# A nanobody against a DsrE/DsrF-like protein, change by change

The starting design is a 125-residue nanobody that rests its three CDR loops and part of its framework against a DsrE/DsrF-like family protein from Eubacteriales. None of these binders was made or tested; structures and outcomes alike are computed.

Target sequence: MELMKVVFHINEIDKWKTVLANTNNFIKDIGKENVKVEIVANGAAVLIFATSDQNKKNIEIDEISRLSTIGVKINLCKNSLIGFDINDTTLPEYTEVVPSAITKLVKLQMEGYAYIKP

Starting nanobody: EVQLVESGGGLVQAGGSLRLFCAASGFTYPLYLTAWLRQAPGKRREWVAYIDSSGLAGYADSVRDRFTISRDNAKNTVSLQMNSLKPEDTAIYFCAAVVRLPGDNDDYTEWEFHWGQGTQVTVSS

Here is the predicted structure of the unmutated complex.
Amino acid sequence: MELMKVVFHINEIDKWKTVLANTNNFIKDIGKENVKVEIVANGAAVLIFATSDQNKKNIEIDEISRLSTIGVKINLCKNSLIGFDINDTTLPEYTEVVPSAITKLVKLQMEGYAYIKP
Amino acid sequence: EVQLVESGGGLVQAGGSLRLFCAASGFTYPLYLTAWLRQAPGKRREWVAYIDSSGLAGYADSVRDRFTISRDNAKNTVSLQMNSLKPEDTAIYFCAAVVRLPGDNDDYTEWEFHWGQGTQVTVSS
Repeated sequence: MELMKVVFHINEIDKWKTVLANTNNFIKDIGKENVKVEIVANGAAVLIFATSDQNKKNIEIDEISRLSTIGVKINLCKNSLIGFDINDTTLPEYTEVVPSAITKLVKLQMEGYAYIKP
Repeated sequence: EVQLVESGGGLVQAGGSLRLFCAASGFTYPLYLTAWLRQAPGKRREWVAYIDSSGLAGYADSVRDRFTISRDNAKNTVSLQMNSLKPEDTAIYFCAAVVRLPGDNDDYTEWEFHWGQGTQVTVSS
């Protein structure tokens, strides 16, 4: 069986909506049994986890959680979290804190992941 | 030269309201977003609310539906309206700013995070 593998790179908070839509479309098109998807967030993108967005329903947080239950890995850059004073203990269980986003992105691409930064 | 100056803190009874203001100056680059964080006695500092340049706002669950962050573009200020205050809202409130620095003409960006000195909010029962 040959998996189609993609890593989405996000470094801005307003890019989550687009990446989540792209992830859903990719999974729908190829089938969840045939894909491996990872999301790597650094820079201001990690701020989506600093608070909940309650001015409007924050469907992005709910959607990230849902995608994690079907196997999408959510990676957050430790350096970015430290830089924005975000406490790791307040992050959702499904997130993985990685030491460096750049290193994670390189490693995934060496493992055959296609790199997409919308 | 970068300055974030908070104002509007004080003592208020539970159930009351208070409005905090933050004036930002001295930044060479546009602000990517501004925010309020708070630190209660004996606790770690936590994010309360943010607002970005497009007007997108986020709030901590603990202040949901009680606090509103807003930006006044004419005065270059950000404010936090705090309603239905509870004793657990007692904290030093910090205005913060996130700045995206441009790359050296190679189109990459870096991020800076700045805080003010803070303003005390005390909510008595």

Numbering runs sequentially along each chain, without an antibody scheme.

The binder's Val98, Trp111 and Phe113 gather around target Phe84, while its Leu33 and Trp47 cover target Leu47 and its Tyr32 and Tyr50 meet target Ile13. Salt bridges join binder Arg100 to target Glu12 and binder Arg45 to target Asp85. Each step changes binder residues in the baseline, the best design so far.

## Tyr50→His, Ala57→Thr and Arg100→Asn

Do these changes raise, lower or preserve predicted binding? They lower it sharply.

In the baseline, Tyr50 in CDR2 lies against target Ile13 and Thr51, Ala57 grazes target Asn55, and Arg100 in CDR3 pairs with target Glu12. The variant cannot be placed reliably. A smaller ring and a lost charge are both plausible causes.

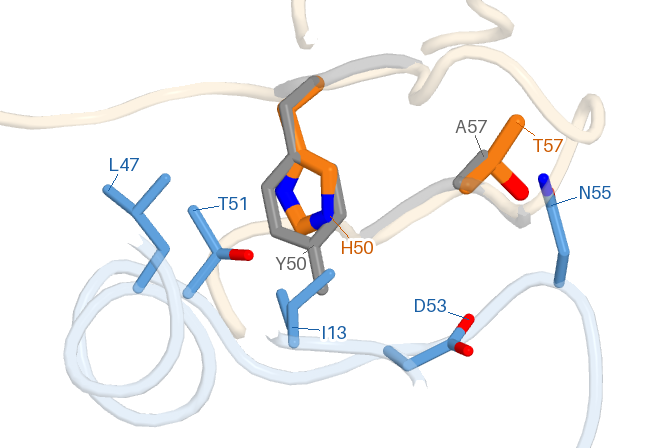
Tyr50→His and Ala57→Thr are overlaid on the baseline pose, with old side chains gray, new ones orange, and target residues including Ile13, Thr51 and Asn55 blue. Only one of the repeated predictions is pictured each time, with dashes for its possible hydrogen bonds; some don't hold up in repeat predictions, and the text doesn't count them.

## Ala57→Arg and Trp111→Leu

Keep or toss this pair? Toss; modelled binding is much worse.

Trp111 in CDR3 spreads across target Gly43, Ala44 and Phe84, a surface leucine is probably too small to cover. No dependable pose remains, though the bulky arginine introduced near target Asn55 may share the blame.

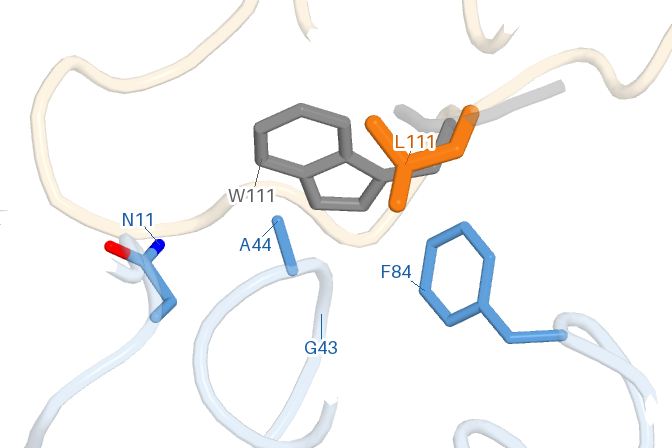
Trp111→Leu is overlaid on the baseline pose beside target Gly43, Ala44 and Phe84.

## Tyr59→Gln

Is this CDR2 change deleterious to binding? Yes, the prediction is strongly unfavorable.

Tyr59 makes a backbone hydrogen bond to target Thr51. Glutamine could in principle do the same, yet the variant's placement becomes uncertain. That contact does not explain the loss.

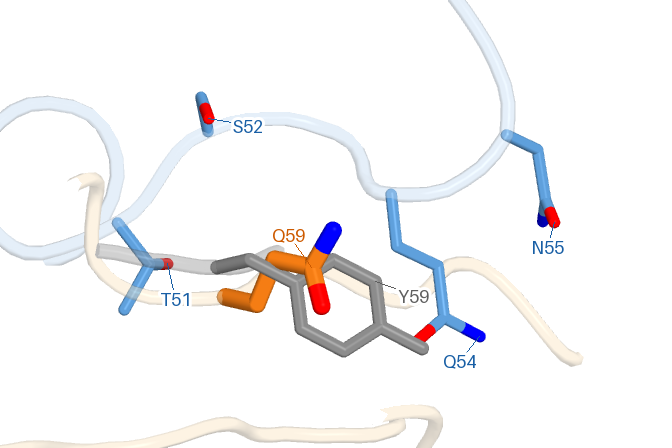
Tyr59→Gln appears with target Thr51, Ser52, Gln54 and Asn55.

## Tyr32→Ser, Ala57→Lys and Arg100→Glu

What is the verdict on this trio? Unfavorable, with far weaker binding expected.

Tyr32 in CDR1 touches target Ile13 and Ala44 and hydrogen-bonds to the Ile13 backbone. Serine lacks its reach, Glu100 would face the like charge of target Glu12, and Lys57 adds bulk near target Asn55. Any of these could explain why no convincing complex emerges.

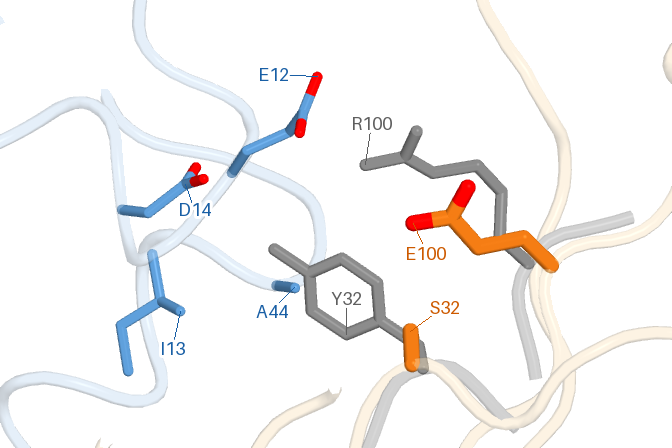
Tyr32→Ser and Arg100→Glu are overlaid on the baseline pose near target Glu12, Ile13 and Ala44.

## Trp111→Asn

Consider this change alone: does predicted binding rise, fall or hold? It falls steeply.

A small polar amide replaces the broad ring over target Gly43, Ala44 and Phe84, and the binder has no settled position. The loss is attributable to this site, probably through missing nonpolar coverage.

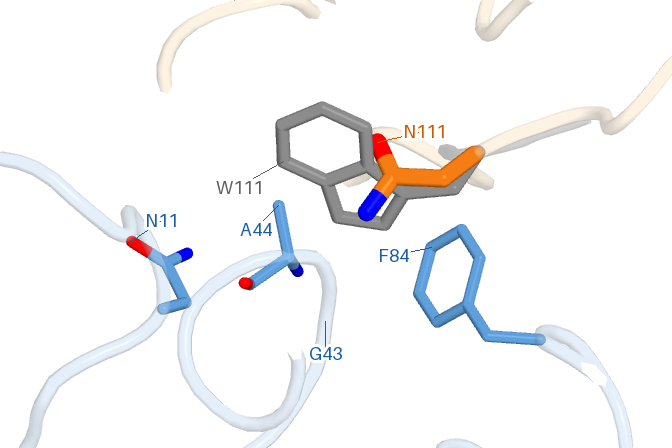
Trp111→Asn is overlaid on the baseline pose by target Gly43, Ala44 and Phe84.

## Phe113→Asn

Binding-wise, is this one to keep or toss? Toss; the prediction worsens greatly.

Phe113 in CDR3 leans against target Phe84, whereas the asparagine variant has no trustworthy pose. The target's aromatic ring seems to need a hydrophobic partner here.

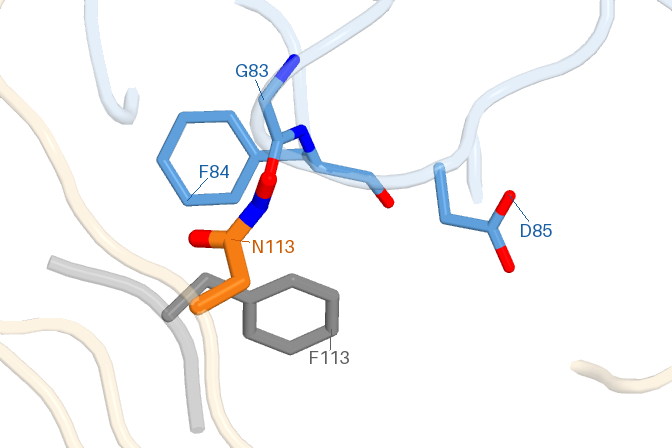
Phe113→Asn appears with target Gly83, Phe84 and Asp85.

## Leu31→Ile

Does this change harm binding? No, it is predicted to help, and it enters the baseline.

Neither side chain holds a steady contact with the target. Elsewhere, binder Arg64 gains a salt bridge to target Asp53. Isoleucine branches closer to the backbone and might adjust CDR1, but local contacts offer no explanation.

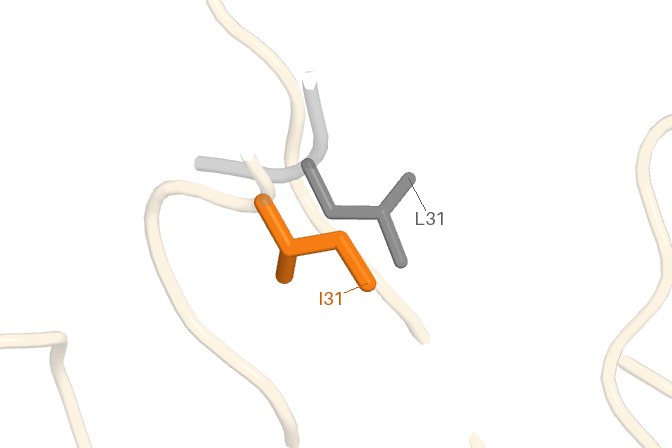
Leu31→Ile is shown with no target residue near enough to draw.

## Tyr50→Gln

What is the verdict on glutamine here? Unfavorable: computed binding is far weaker.

The ring against target Ile13 and Thr51 is gone, and so is any reliable pose. Glutamine can hydrogen-bond, but probably cannot replace tyrosine's broad, flat packing surface.

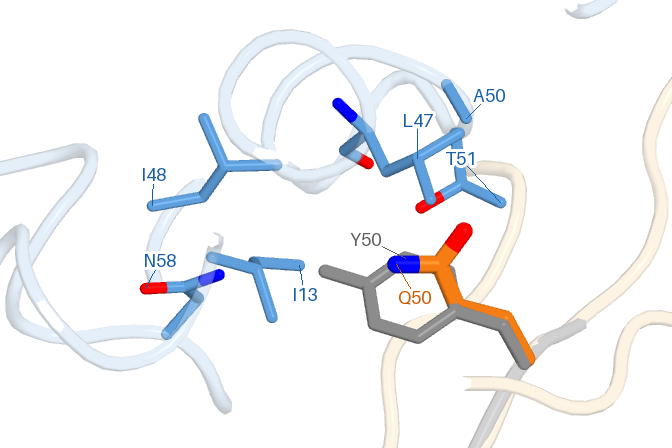
Tyr50→Gln is overlaid on the baseline pose near target Ile13, Leu47 and Thr51.

## Tyr59→Asp and Asp107→Arg

Does this pair raise, lower or preserve modelled binding? It raises it, and both changes carry forward.

Asp59 retains the backbone hydrogen bond to target Thr51, which binder Trp47 now touches too. In CDR3, Asp107 brushes target Asn42, while Arg107 finds no lasting partner. Neither change can be credited alone. Position 59 evidently can do without a ring in this setting, although the contacts leave unclear why aspartate is tolerated and glutamine is not.

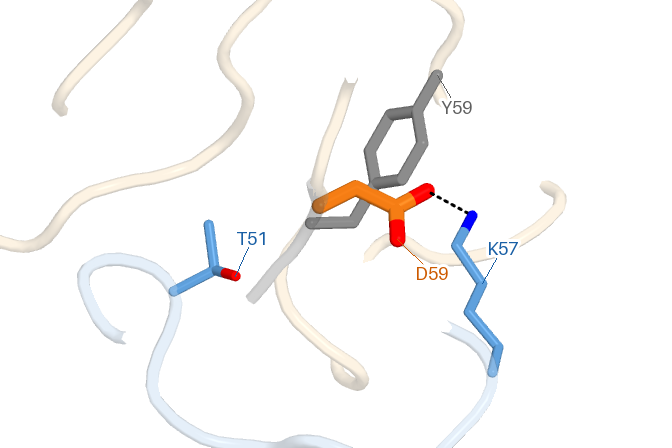
Tyr59→Asp appears with target Thr51 and Lys57.

## Tyr50→Val, Asp52→Trp and Ser54→His

Keep or toss these CDR2 changes? Toss; expected binding drops a long way.

Beforehand, Tyr50 contacts target Ile13 and Thr51, Asp52 skims that isoleucine, and Ser54 has no regular partner. Afterward the pose is unresolved. Valine may be too short or tryptophan too large; the effects cannot be separated.

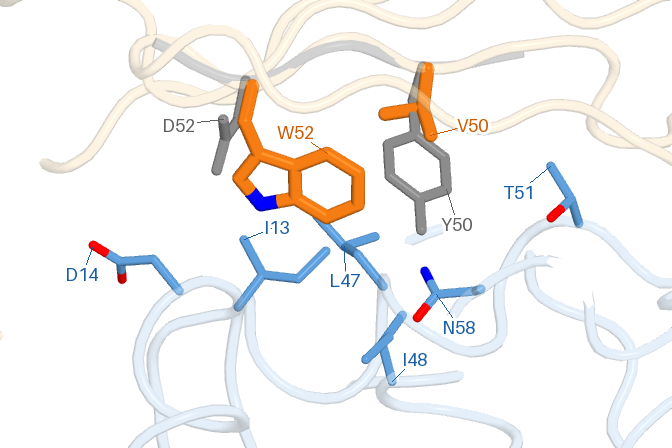
Tyr50→Val and Asp52→Trp are overlaid on the baseline pose near target Ile13, Asp14 and Thr51.

## Tyr50→Phe and Phe113→Leu

Are these changes deleterious to predicted binding? Yes, severely.

Position 50 loses its hydroxyl beside target Ile13 and Thr51, and position 113 loses its ring beside target Phe84. Both replacements are hydrophobic, yet no clear binding arrangement survives. Hydrophobicity alone appears insufficient at one site or both.

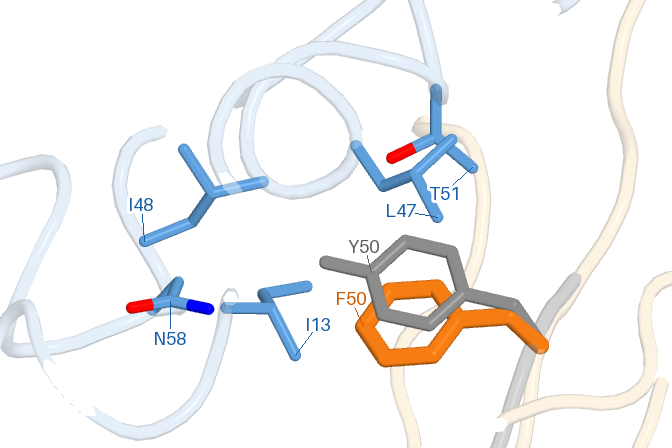
Tyr50→Phe is overlaid on the baseline pose near target Ile13, Thr51 and Asn58.

## Arg100→Lys, Asp106→Pro and Trp111→Phe

What is the verdict on this CDR3 set? Unfavorable, with much weaker modelled binding.

Lysine keeps the charge that pairs with target Glu12 but alters its geometry. Phenylalanine shrinks the ring covering target Glu12, Gly43, Ala44 and Phe84, and proline constrains the backbone near target Lys117. The variant docks uncertainly, and each change could contribute.

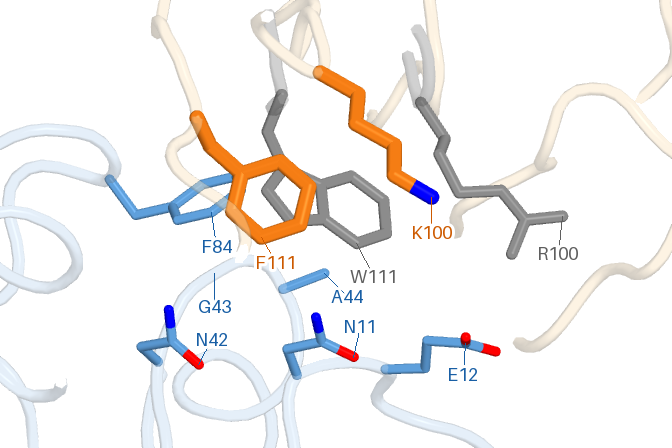
Trp111→Phe and Arg100→Lys appear with target Glu12, Gly43, Ala44 and Phe84.

## Asp52→Ser, Asp59→Tyr and Phe113→Met

Consider these together: is binding raised, lowered or preserved? Raised, by prediction, so all three join the baseline.

Ser52 still skims target Ile13 and now also Asp14. The restored Tyr59 keeps the backbone bond to target Thr51, and Met113 takes over against target Phe84. Binder Ser54 gains a hydrogen bond to target Asp14, binder Asp106 gains a backbone bond to target Asn11, and binder Trp115 again meets target Asp85. Binder Arg64 loses contact with target Lys57.

Removing a negative charge near target Asp14 may ease repulsion, and flexible methionine may mould itself to target Phe84, but no change is isolated.

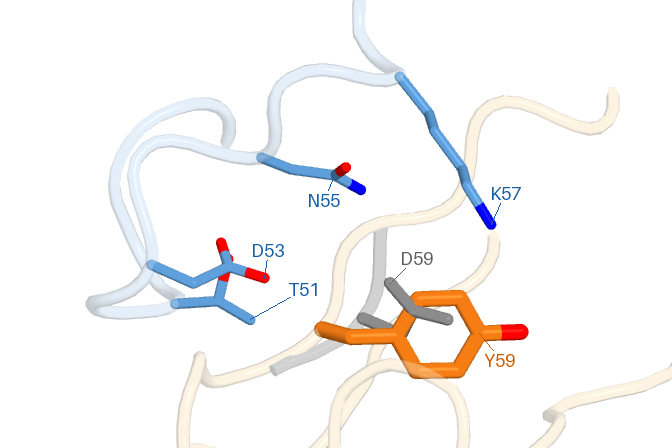
Asp59→Tyr appears with target Thr51, Asp53, Asn55 and Lys57.

## Thr109→Asn and Trp111→Val

Should this CDR3 pair be kept or tossed? Tossed; computed binding is far worse.

Val111 still reaches target Phe84 but gives up tryptophan's contacts with target Glu12, Gly43 and Ala44. Asn109 grazes target Asn11, as threonine does, and adds only a faint touch on target Gly43. The lost coverage is the likely cause, consistent with the other replacements of Trp111.

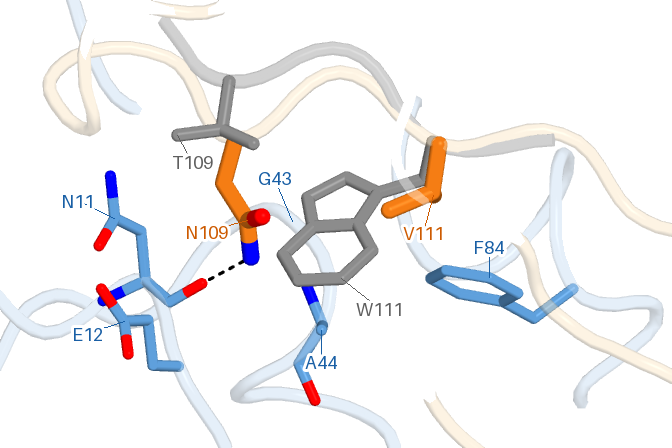
Trp111→Val and Thr109→Asn appear with target Asn11, Glu12, Gly43, Ala44 and Phe84.

## Leu56→Phe, Arg107→Ala and Tyr108→Phe

Is this combination deleterious? No, it is predicted to be roughly neutral, and the baseline stays.

In CDR2, Phe56 keeps leucine's contact with target Ile13 and adds target Ile48 and Glu60. In CDR3, Phe108 sits more firmly on target Ile102, while Ala107 trades arginine's packing on target His9 for glancing contacts. Gains and losses may cancel.

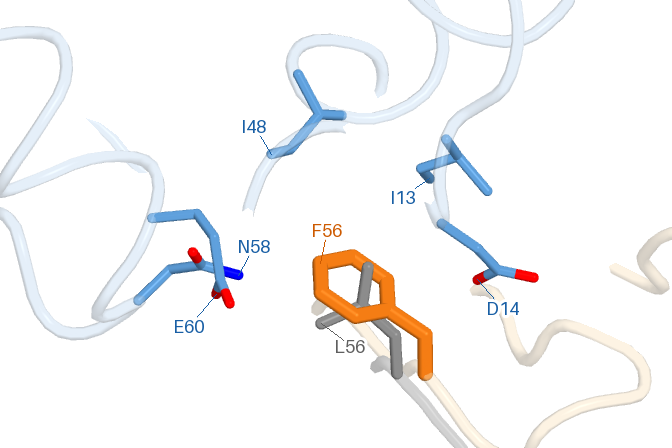
Leu56→Phe appears with target Ile13, Ile48 and Glu60.

## Leu31→Ile, Asp52→Ser, Asp107→Arg and Phe113→Met together

The best design overall carries these four changes. It has a confidently modelled interface and ranks far above the start in predicted binding.

Its sequence: EVQLVESGGGLVQAGGSLRLFCAASGFTYPIYLTAWLRQAPGKRREWVAYISSSGLAGYADSVRDRFTISRDNAKNTVSLQMNSLKPEDTAIYFCAAVVRLPGDNDRYTEWEMHWGQGTQVTVSS

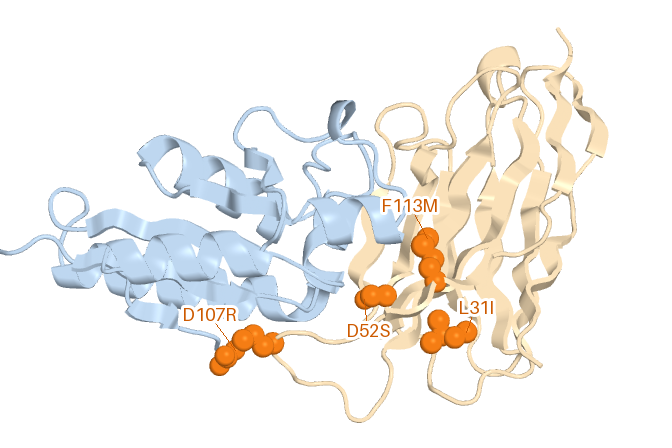
The whole complex shows the target in pale blue and the binder in pale orange, with side chains that differ from the start as orange spheres.

## What does this target want?

The predictions favor broad nonpolar coverage of target Gly43, Ala44 and Phe84, with tryptophan at binder position 111 and methionine or phenylalanine at 113. They also favor binder Tyr50 against target Ile13 and Thr51, and tyrosine or, in combination, aspartate at binder position 59.

The better designs all retain binder Tyr32 on target Ile13 and binder Arg100 opposite target Glu12, though neither is changed alone. Framework Arg45 and Trp47 persist at the interface but are never varied. A small neutral residue at binder position 52 may suit target Asp14.

The predictions argue most directly against glutamine at binder positions 50 and 59 and asparagine at 111 and 113. Even conservative replacements of Tyr50 or Trp111 warrant caution, since every variant containing one fares much worse.